# Binder substitutions against a glycosyltransferase 2-like protein

The target is a glycosyltransferase 2-like domain-containing protein from Alphaproteobacteria, possibly just one domain of it. Its site is largely helical, with neighbouring strands and loops.

Target sequence: MLSVVIEALNVEAALARTLASLVEGAVEGVVREVLVVDGGSSDSTREIAEQAGCTVLSGIGLGEVIAGAKGNWLLFIEPGARLSEDWAAGTDAYIAAQAAMPARFTPLRVGRRPLFTWSFARPRALSQGFLISKKRAAARAKSADSAEALVRGMAAKTLPVGIWPAAS

Starting minibinder, 65 residues: QSEIDKEIRAIIKELLKLFKAFLRRGNPPEDEKEDNSFKKKFSKHKYKKKYQRLQRLALKYRRAQ

Computed backbone of the complex, before any changes:
Amino acid sequence: MLSVVIEALNVEAALARTLASLVEGAVEGVVREVLVVDGGSSDSTREIAEQAGCTVLSGIGLGEVIAGAKGNWLLFIEPGARLSEDWAAGTDAYIAAQAAMPARFTPLRVGRRPLFTWSFARPRALSQGFLISKKRAAARAKSADSAEALVRGMAAKTLPVGIWPAAS
Amino acid sequence: QSEIDKEIRAIIKELLKLFKAFLRRGNPPEDEKEDNSFKKKFSKHKYKKKYQRLQRLALKYRRAQ
Repeated sequence: MLSVVIEALNVEAALARTLASLVEGAVEGVVREVLVVDGGSSDSTREIAEQAGCTVLSGIGLGEVIAGAKGNWLLFIEPGARLSEDWAAGTDAYIAAQAAMPARFTPLRVGRRPLFTWSFARPRALSQGFLISKKRAAARAKSADSAEALVRGMAAKTLPVGIWPAAS
Repeated sequence: QSEIDKEIRAIIKELLKLFKAFLRRGNPPEDEKEDNSFKKKFSKHKYKKKYQRLQRLALKYRRAQ
């Protein structure tokens, strides 16, 4: 079972798109909960999260967020990212195999652009999502203040499950 | 353009209602699993129709850009 963790700040439209892409995971029983970590939003970000049945958290550190998670695996995903419509089966199979290694999804192209024309844009570590056991995330969180910092530099397997990264 | 964007937002709103409904279920007892099997099949059909339409509209919106 997954706890999905989304750090959010003034991303009402982007968050809605991400949450809509998670529906298969809820229907198939893979998603236990969604934790939206609100950085002090002034738009409808909190309202959208609450209306979708997410748990909205604010004023607590990432380590505390992870410790309170009810799933034994975590999925970190950026607001605006969208999972493929068949994402739940591949994700559940990876978790069920008791894999020790974290995983990322396979990025789908937003448009037809050569990769080298993006030389000034560096992809965020979370751009492909990040699937990690709660135990390993908790250990890593002792030295990280954000999900981006937590996942940066970690080795991970790439699953054949598609993700459209957040627009940048 | 405006009509496509309105429809996209409406579909997302309906998908989020389904999302909330399934998140609240948790792990049901065995007898509830039988009842939930019918509800799950019905909701899965609604979800797939809405998600397929959302994907088609997103492609139309991107082409109109």

The binder initially lays I12, L15, L16, F19, F22 and L23 of its first helix against a mostly nonpolar patch that includes target A16, A20, V23 and V27. Each step alters the baseline, the best design so far. All structures and effects on binding come from computation, not experiment.

## Step 1: K20L and F22M

Problem: Do K20L and F22M strengthen predicted binding?

Solution: No; it roughly matches the baseline, which stays. The binder adopts a different pose. In its first helix, L20 gives up lysine's contacts with target A52 and G53, while flexible M22 keeps target A26 and trades V27 for V31, E33 and G53. Losses and gains may cancel.

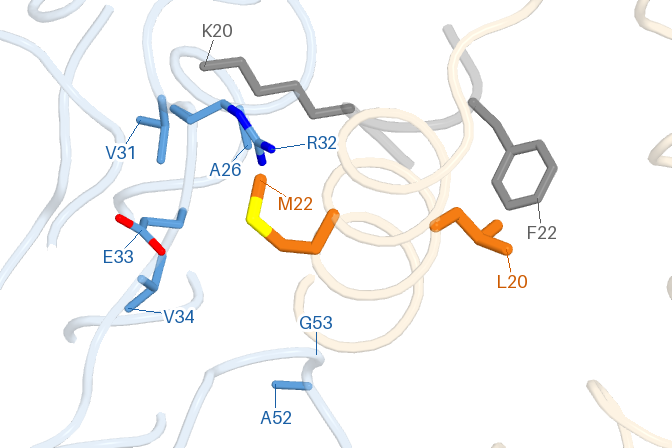
F22M and K20L near target A26, V31 and A52, with the old binder overlaid on the new pose (old side chains gray, new orange, target residues blue). Here and below, any dashes link polar atoms that lie close in one sampled model; the discussion ignores those that don't recur across predictions.

## Step 2: I12E and Y61W

Problem: Are I12E and Y61W predicted to raise, lower or preserve affinity?

Solution: Predicted affinity rises, and both substitutions carry forward. In the first helix, I12 touches target A16 and A20; E12 meets R17 and A20 and forms a salt bridge with R82. An acid plausibly suits these arginines. Position 61, in the third helix, makes no consistent contact either way, but nearby Q55 gains a hydrogen bond to the target's L83 backbone. Neither substitution earns sole credit.

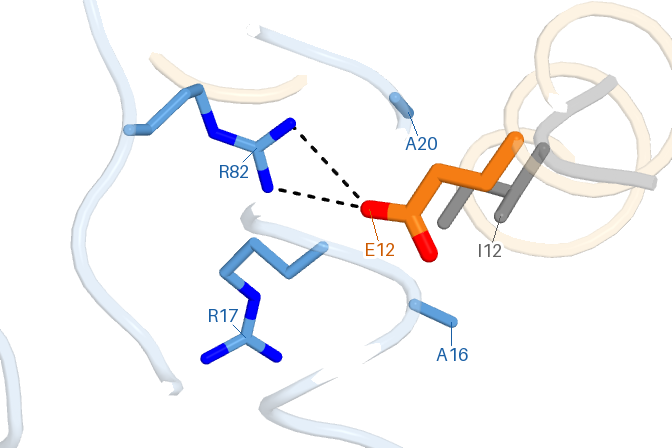
I12E beside target A16, R17, A20 and R82.

## Step 3: K20L and Q52V

Problem: What would you expect from K20L with Q52V?

Solution: Expect much weaker binding; the baseline stays. The variant cannot be placed reliably. In the baseline, binder K20 touches target A52 and G53, and Q52, in the third helix, hydrogen-bonds to target E85. Valine cannot make that bond, which may matter, since K20L is tolerated alongside F22M.

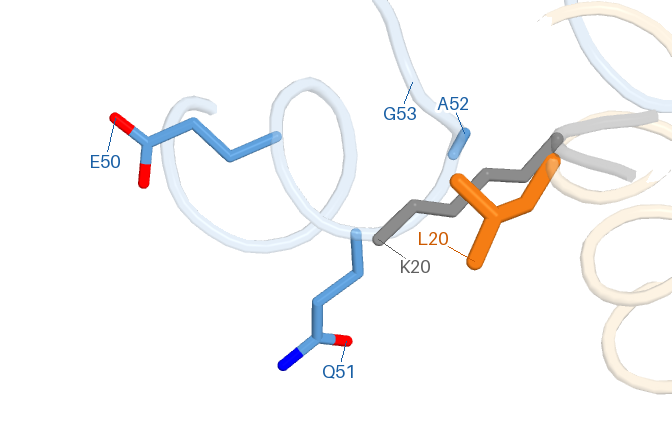
K20L near target Q51, A52 and G53.

## Step 4: E12D and L16Y

Problem: Do E12D and L16Y bring stronger modelled binding?

Solution: No, it weakens sharply, and both are dropped. The pose becomes uncertain. Aspartate shortens the binder side chain that reaches target R82, and tyrosine adds bulk where binder L16 rests against target A16, L19 and A20. Either could be responsible.

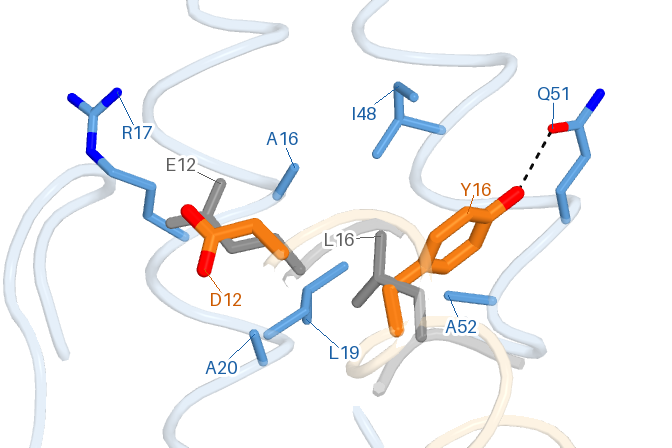
L16Y and E12D near target A16, R17, L19 and A20.

## Step 5: F19L

Problem: Categorise F19L by its predicted effect on affinity.

Solution: It is predicted to enhance affinity and joins the baseline. In the first helix, F19 spans target L22, V23, A26, V34 and A52; leucine contacts target L19, L22 and V23. Meanwhile, binder L16 reaches target A52, K20 forms a backbone hydrogen bond with that alanine, and L23 reaches target V34. The smaller side chain may let the helix settle more snugly, though binder Q55 loses its backbone bond to the target.

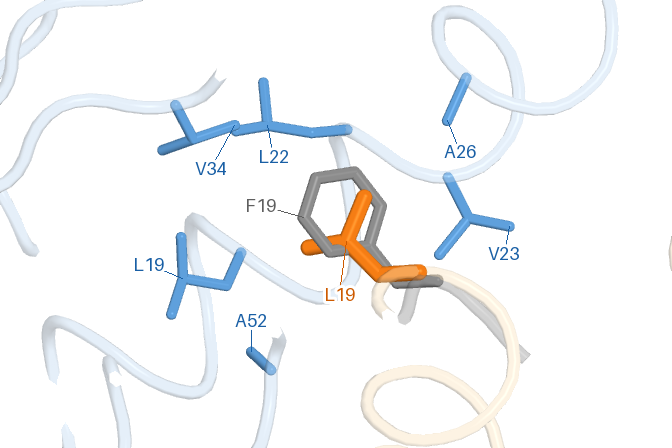
F19L among target L19, L22, V23 and V34.

## Step 6: L23Y and Q55Y

Problem: What should follow from L23Y with Q55Y?

Solution: Expect far weaker binding, so neither is kept. No dependable pose emerges. Binder L23, late in the first helix, lies against target V34 and G53, where tyrosine may be too large. Binder Q55 only grazes the region around target E85, but its replacement could also contribute.

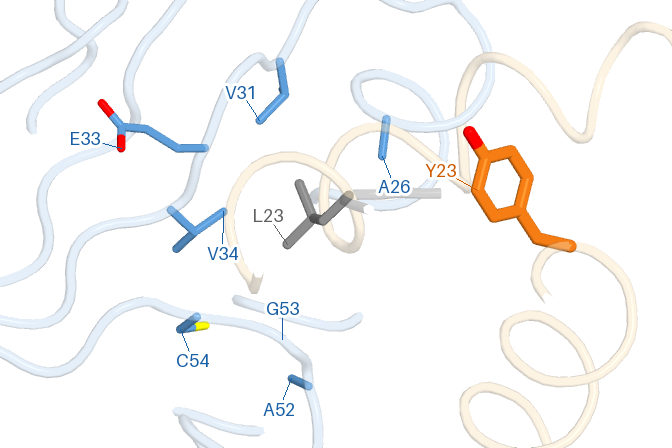
L23Y near target V34 and G53, with the variant overlaid on the earlier pose.

## Step 7: L15V and Y47F

Problem: Do L15V and Y47F improve predicted binding?

Solution: No, it weakens, and the baseline stands. Binder V15 retains leucine's contacts with target A20 and V23. In the third helix, F47 keeps target V23 but loses E24, including tyrosine's hydrogen bond to its backbone. The missing hydroxyl or the shorter valine could explain the decline.

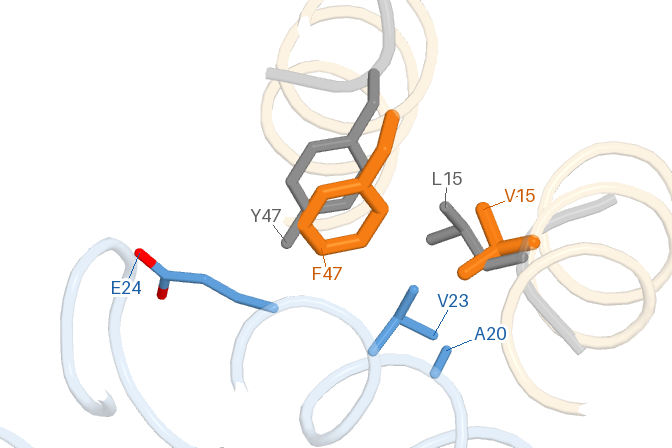
Y47F and L15V beside target A20, V23 and E24.

## Step 8: G26M and A58L

Problem: Are G26M and A58L predicted to enhance affinity, reduce it or leave it unchanged?

Solution: They enhance predicted affinity, and both are kept. At the first helix's end, G26 only brushes target R32; M26 touches target M1 and makes a backbone hydrogen bond with R32. In the third helix, A58 skims target R82, while L58 has no lasting contact. The pose shifts, and binder K48 replaces K44 in a salt bridge with target E28. Methionine's added reach is a plausible, unisolated cause.

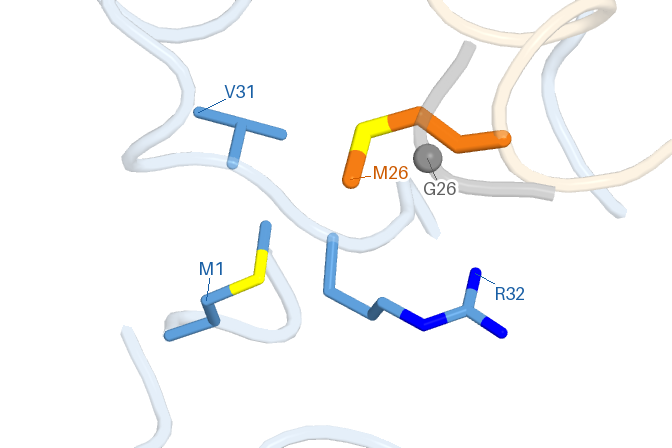
G26M beside target M1, V31 and R32.

## Step 9: Y51R

Problem: What would you expect if Y51R were applied?

Solution: Expect roughly unchanged binding; the baseline keeps tyrosine. In the third helix, Y51 covers target V23, E24 and V27, whereas R51 forms salt bridges with target E24 and E85. The bridge to target E28 passes from binder K48 back to K44, and binder L15 loses target V23. Charge pairing seems to offset the lost packing.

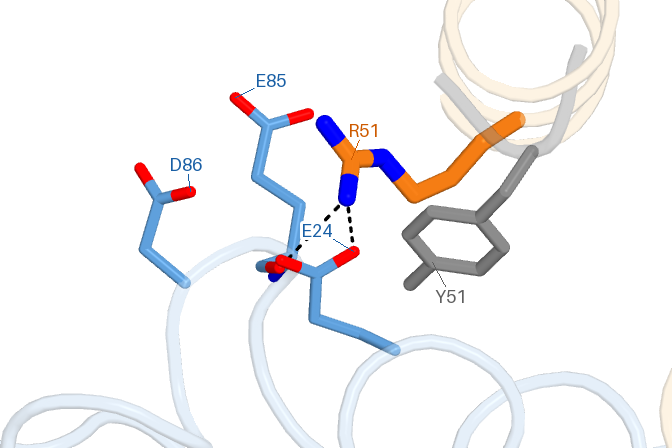
Y51R near target E24, E85 and D86, with the old binder overlaid on the new pose.

## Step 10: L16H and L54A

Problem: Is binding predicted to strengthen with L16H and L54A?

Solution: No, it weakens, and both are discarded. Binder H16 keeps leucine's contacts with target A16, L19, A20 and A52, adding a hydrogen bond to the A16 backbone. Position 54, in the third helix, stays off the interface. However, the pose shifts and binder K48 loses target V27 and E28. The contacts do not reveal which substitution causes this.

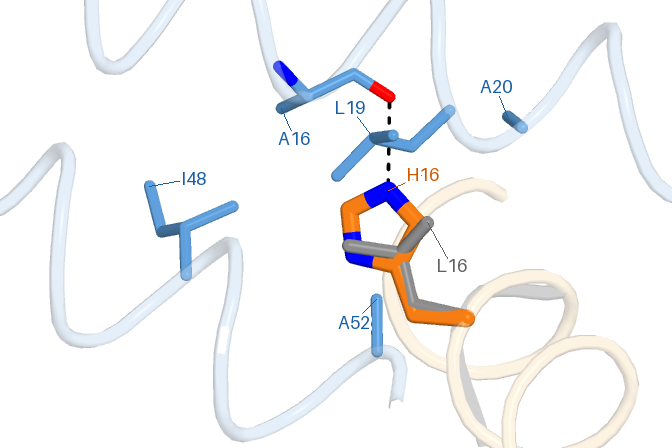
L16H among target A16, L19, A20 and A52.

## Step 11: L16H and L23F

Problem: How would you classify the predicted effect of L16H with L23F?

Solution: Predicted affinity falls steeply, leaving the baseline in place. The binder's position is unresolved. Histidine again replaces a leucine on nonpolar target surface, and phenylalanine replaces one against target E33, V34 and G53. Since H16 allows a pose in step 10, suspicion falls on F23.

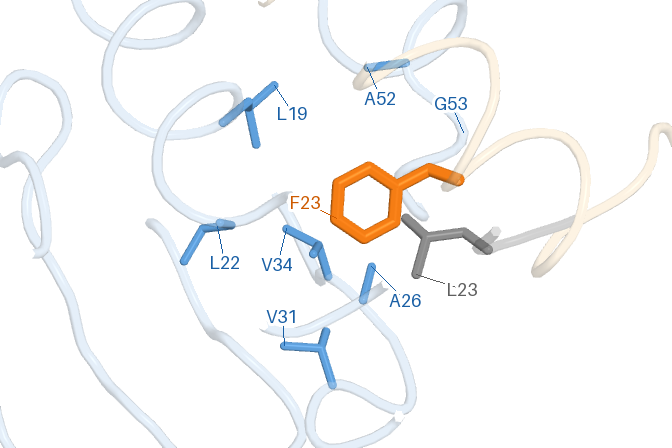
L23F near target A26, V34 and G53.

## Step 12: L16H and Y51R

Problem: What do you expect from combining L16H and Y51R?

Solution: Expect about the same binding, so the baseline is retained. Binder H16 again preserves leucine's contacts and bonds to the target's A16 backbone. Binder R51 leaves tyrosine's patch to touch target E85, without salt bridges. Y51R alone is also neutral, so histidine appears tolerated here, and L54A may account for step 10.

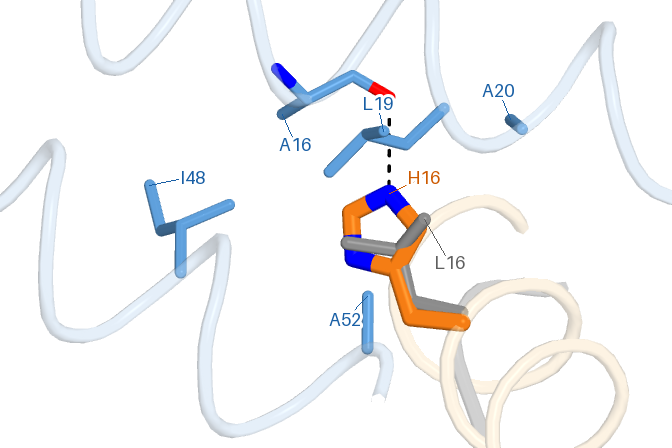
L16H beside target A16, L19, A20 and I48.

## Step 13: L23F and Y47R

Problem: Do L23F and Y47R yield stronger computed binding?

Solution: No, it is far weaker, and neither survives. No trustworthy pose is found. Binder Y47 has no stable target contact in this baseline, so crowding by F23 near target V34 and G53 seems likelier, though an effect of arginine remains possible.

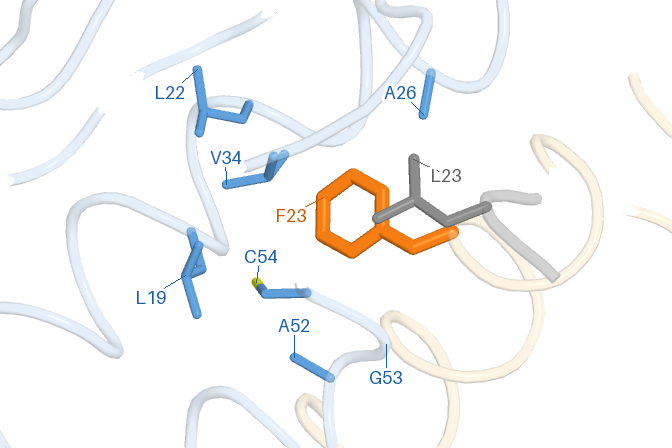
L23F near target V34, A52 and G53.

## Step 14: L23F and N27E

Problem: Categorise L23F with N27E by predicted affinity.

Solution: The pair greatly reduces predicted affinity and is rejected. In a shifted pose, binder F23 keeps leucine's partners and adds target A26 and V31, but binder L16, M26 and K48 lose target A20, M1 and V27, respectively. In the loop after the first helix, N27 hydrogen-bonds to target R32 and K70; E27 has only a salt bridge with K70. The ring may displace the helix, and the lost hydrogen bonds may add to the cost.

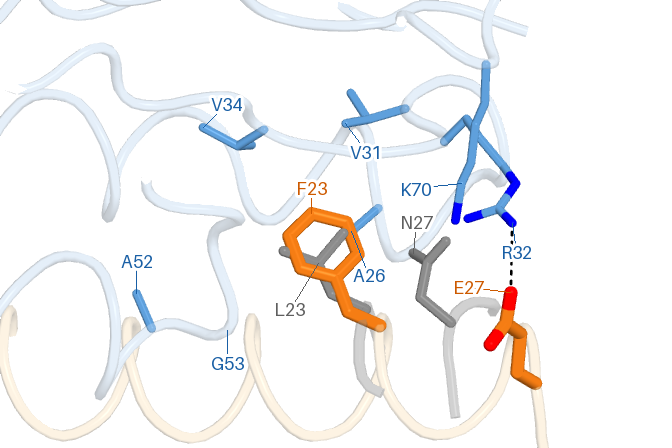
L23F and N27E near target R32, V34, G53 and K70.

## Step 15: L16N and L23T

Problem: What would you expect of L16N with L23T?

Solution: Expect much weaker binding; both leucines stay. The variant has no convincing placement. Smaller, more polar side chains probably cover target L19, A20 and V34 poorly, though their separate effects are unknown.

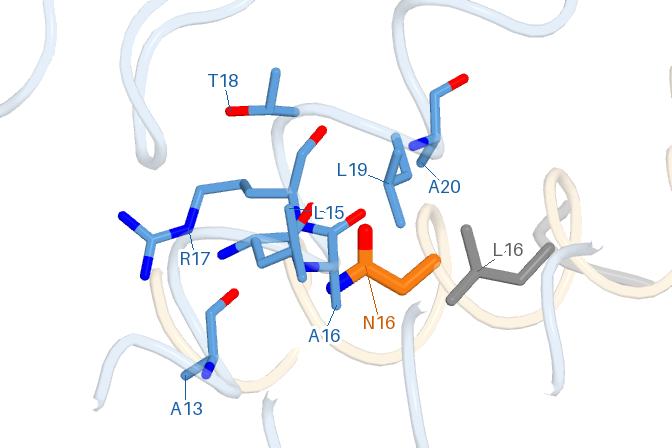
L16N near target A16, L19 and A20, with the variant overlaid on the earlier pose.

## Step 16: E12D and R62I

Problem: Do E12D and R62I strengthen predicted binding?

Solution: No, it drops sharply, and the baseline holds. The pose is again uncertain. Binder R62, late in the third helix, touches target R82 despite their like charges, so isoleucine removes both a possible repulsion and a long side chain. E12D recurs from step 4, hinting that aspartate poorly replaces glutamate against target R17 and A20.

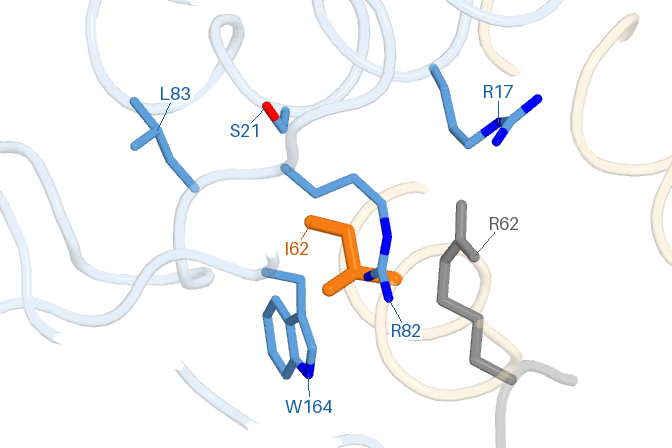
R62I near target R17, R82 and W164, with the variant overlaid on the earlier pose.

## The resulting design

The best design comes from step 8 and carries I12E, F19L, G26M, A58L and Y61W. Its interface is confidently modelled, and its predicted binding far exceeds the starting design's.

Final sequence: QSEIDKEIRAIEKELLKLLKAFLRRMNPPEDEKEDNSFKKKFSKHKYKKKYQRLQRLLLKWRRAQ

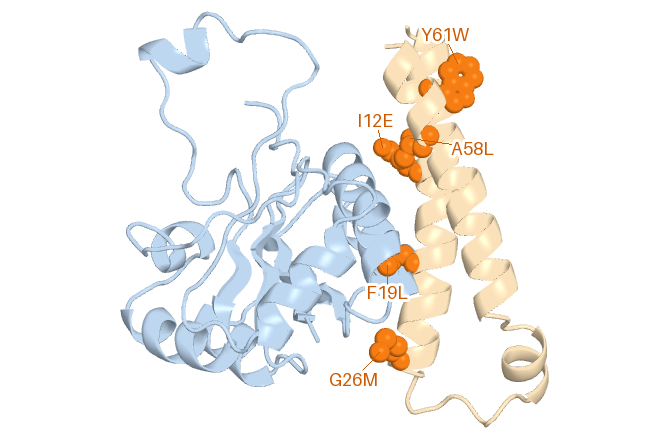
The final complex, with the target pale blue, the binder pale orange and side chains that differ from the start as orange spheres.

## What this target wants

The predictions favor a moderately sized nonpolar face on the binder's first helix. Leucines 15, 16, 19 and 23 cover the patch around target L19, A20, V23, V34 and A52, with F22 against target A26 and V27. Leucine over phenylalanine at binder position 19 is the only gain isolated to one substitution.

At the edges, the favored design puts glutamate at 12 beside target R17, methionine at 26 against target M1, and asparagine at 27 bonding to target R32 and K70. On its third helix, K48 pairs with target E28, and position 51 accepts tyrosine or arginine.

The predictions argue against aromatics or threonine at binder position 23, tyrosine or asparagine at 16, and aspartate at 12, although each appears only alongside another substitution. Histidine at 16 is at best neutral.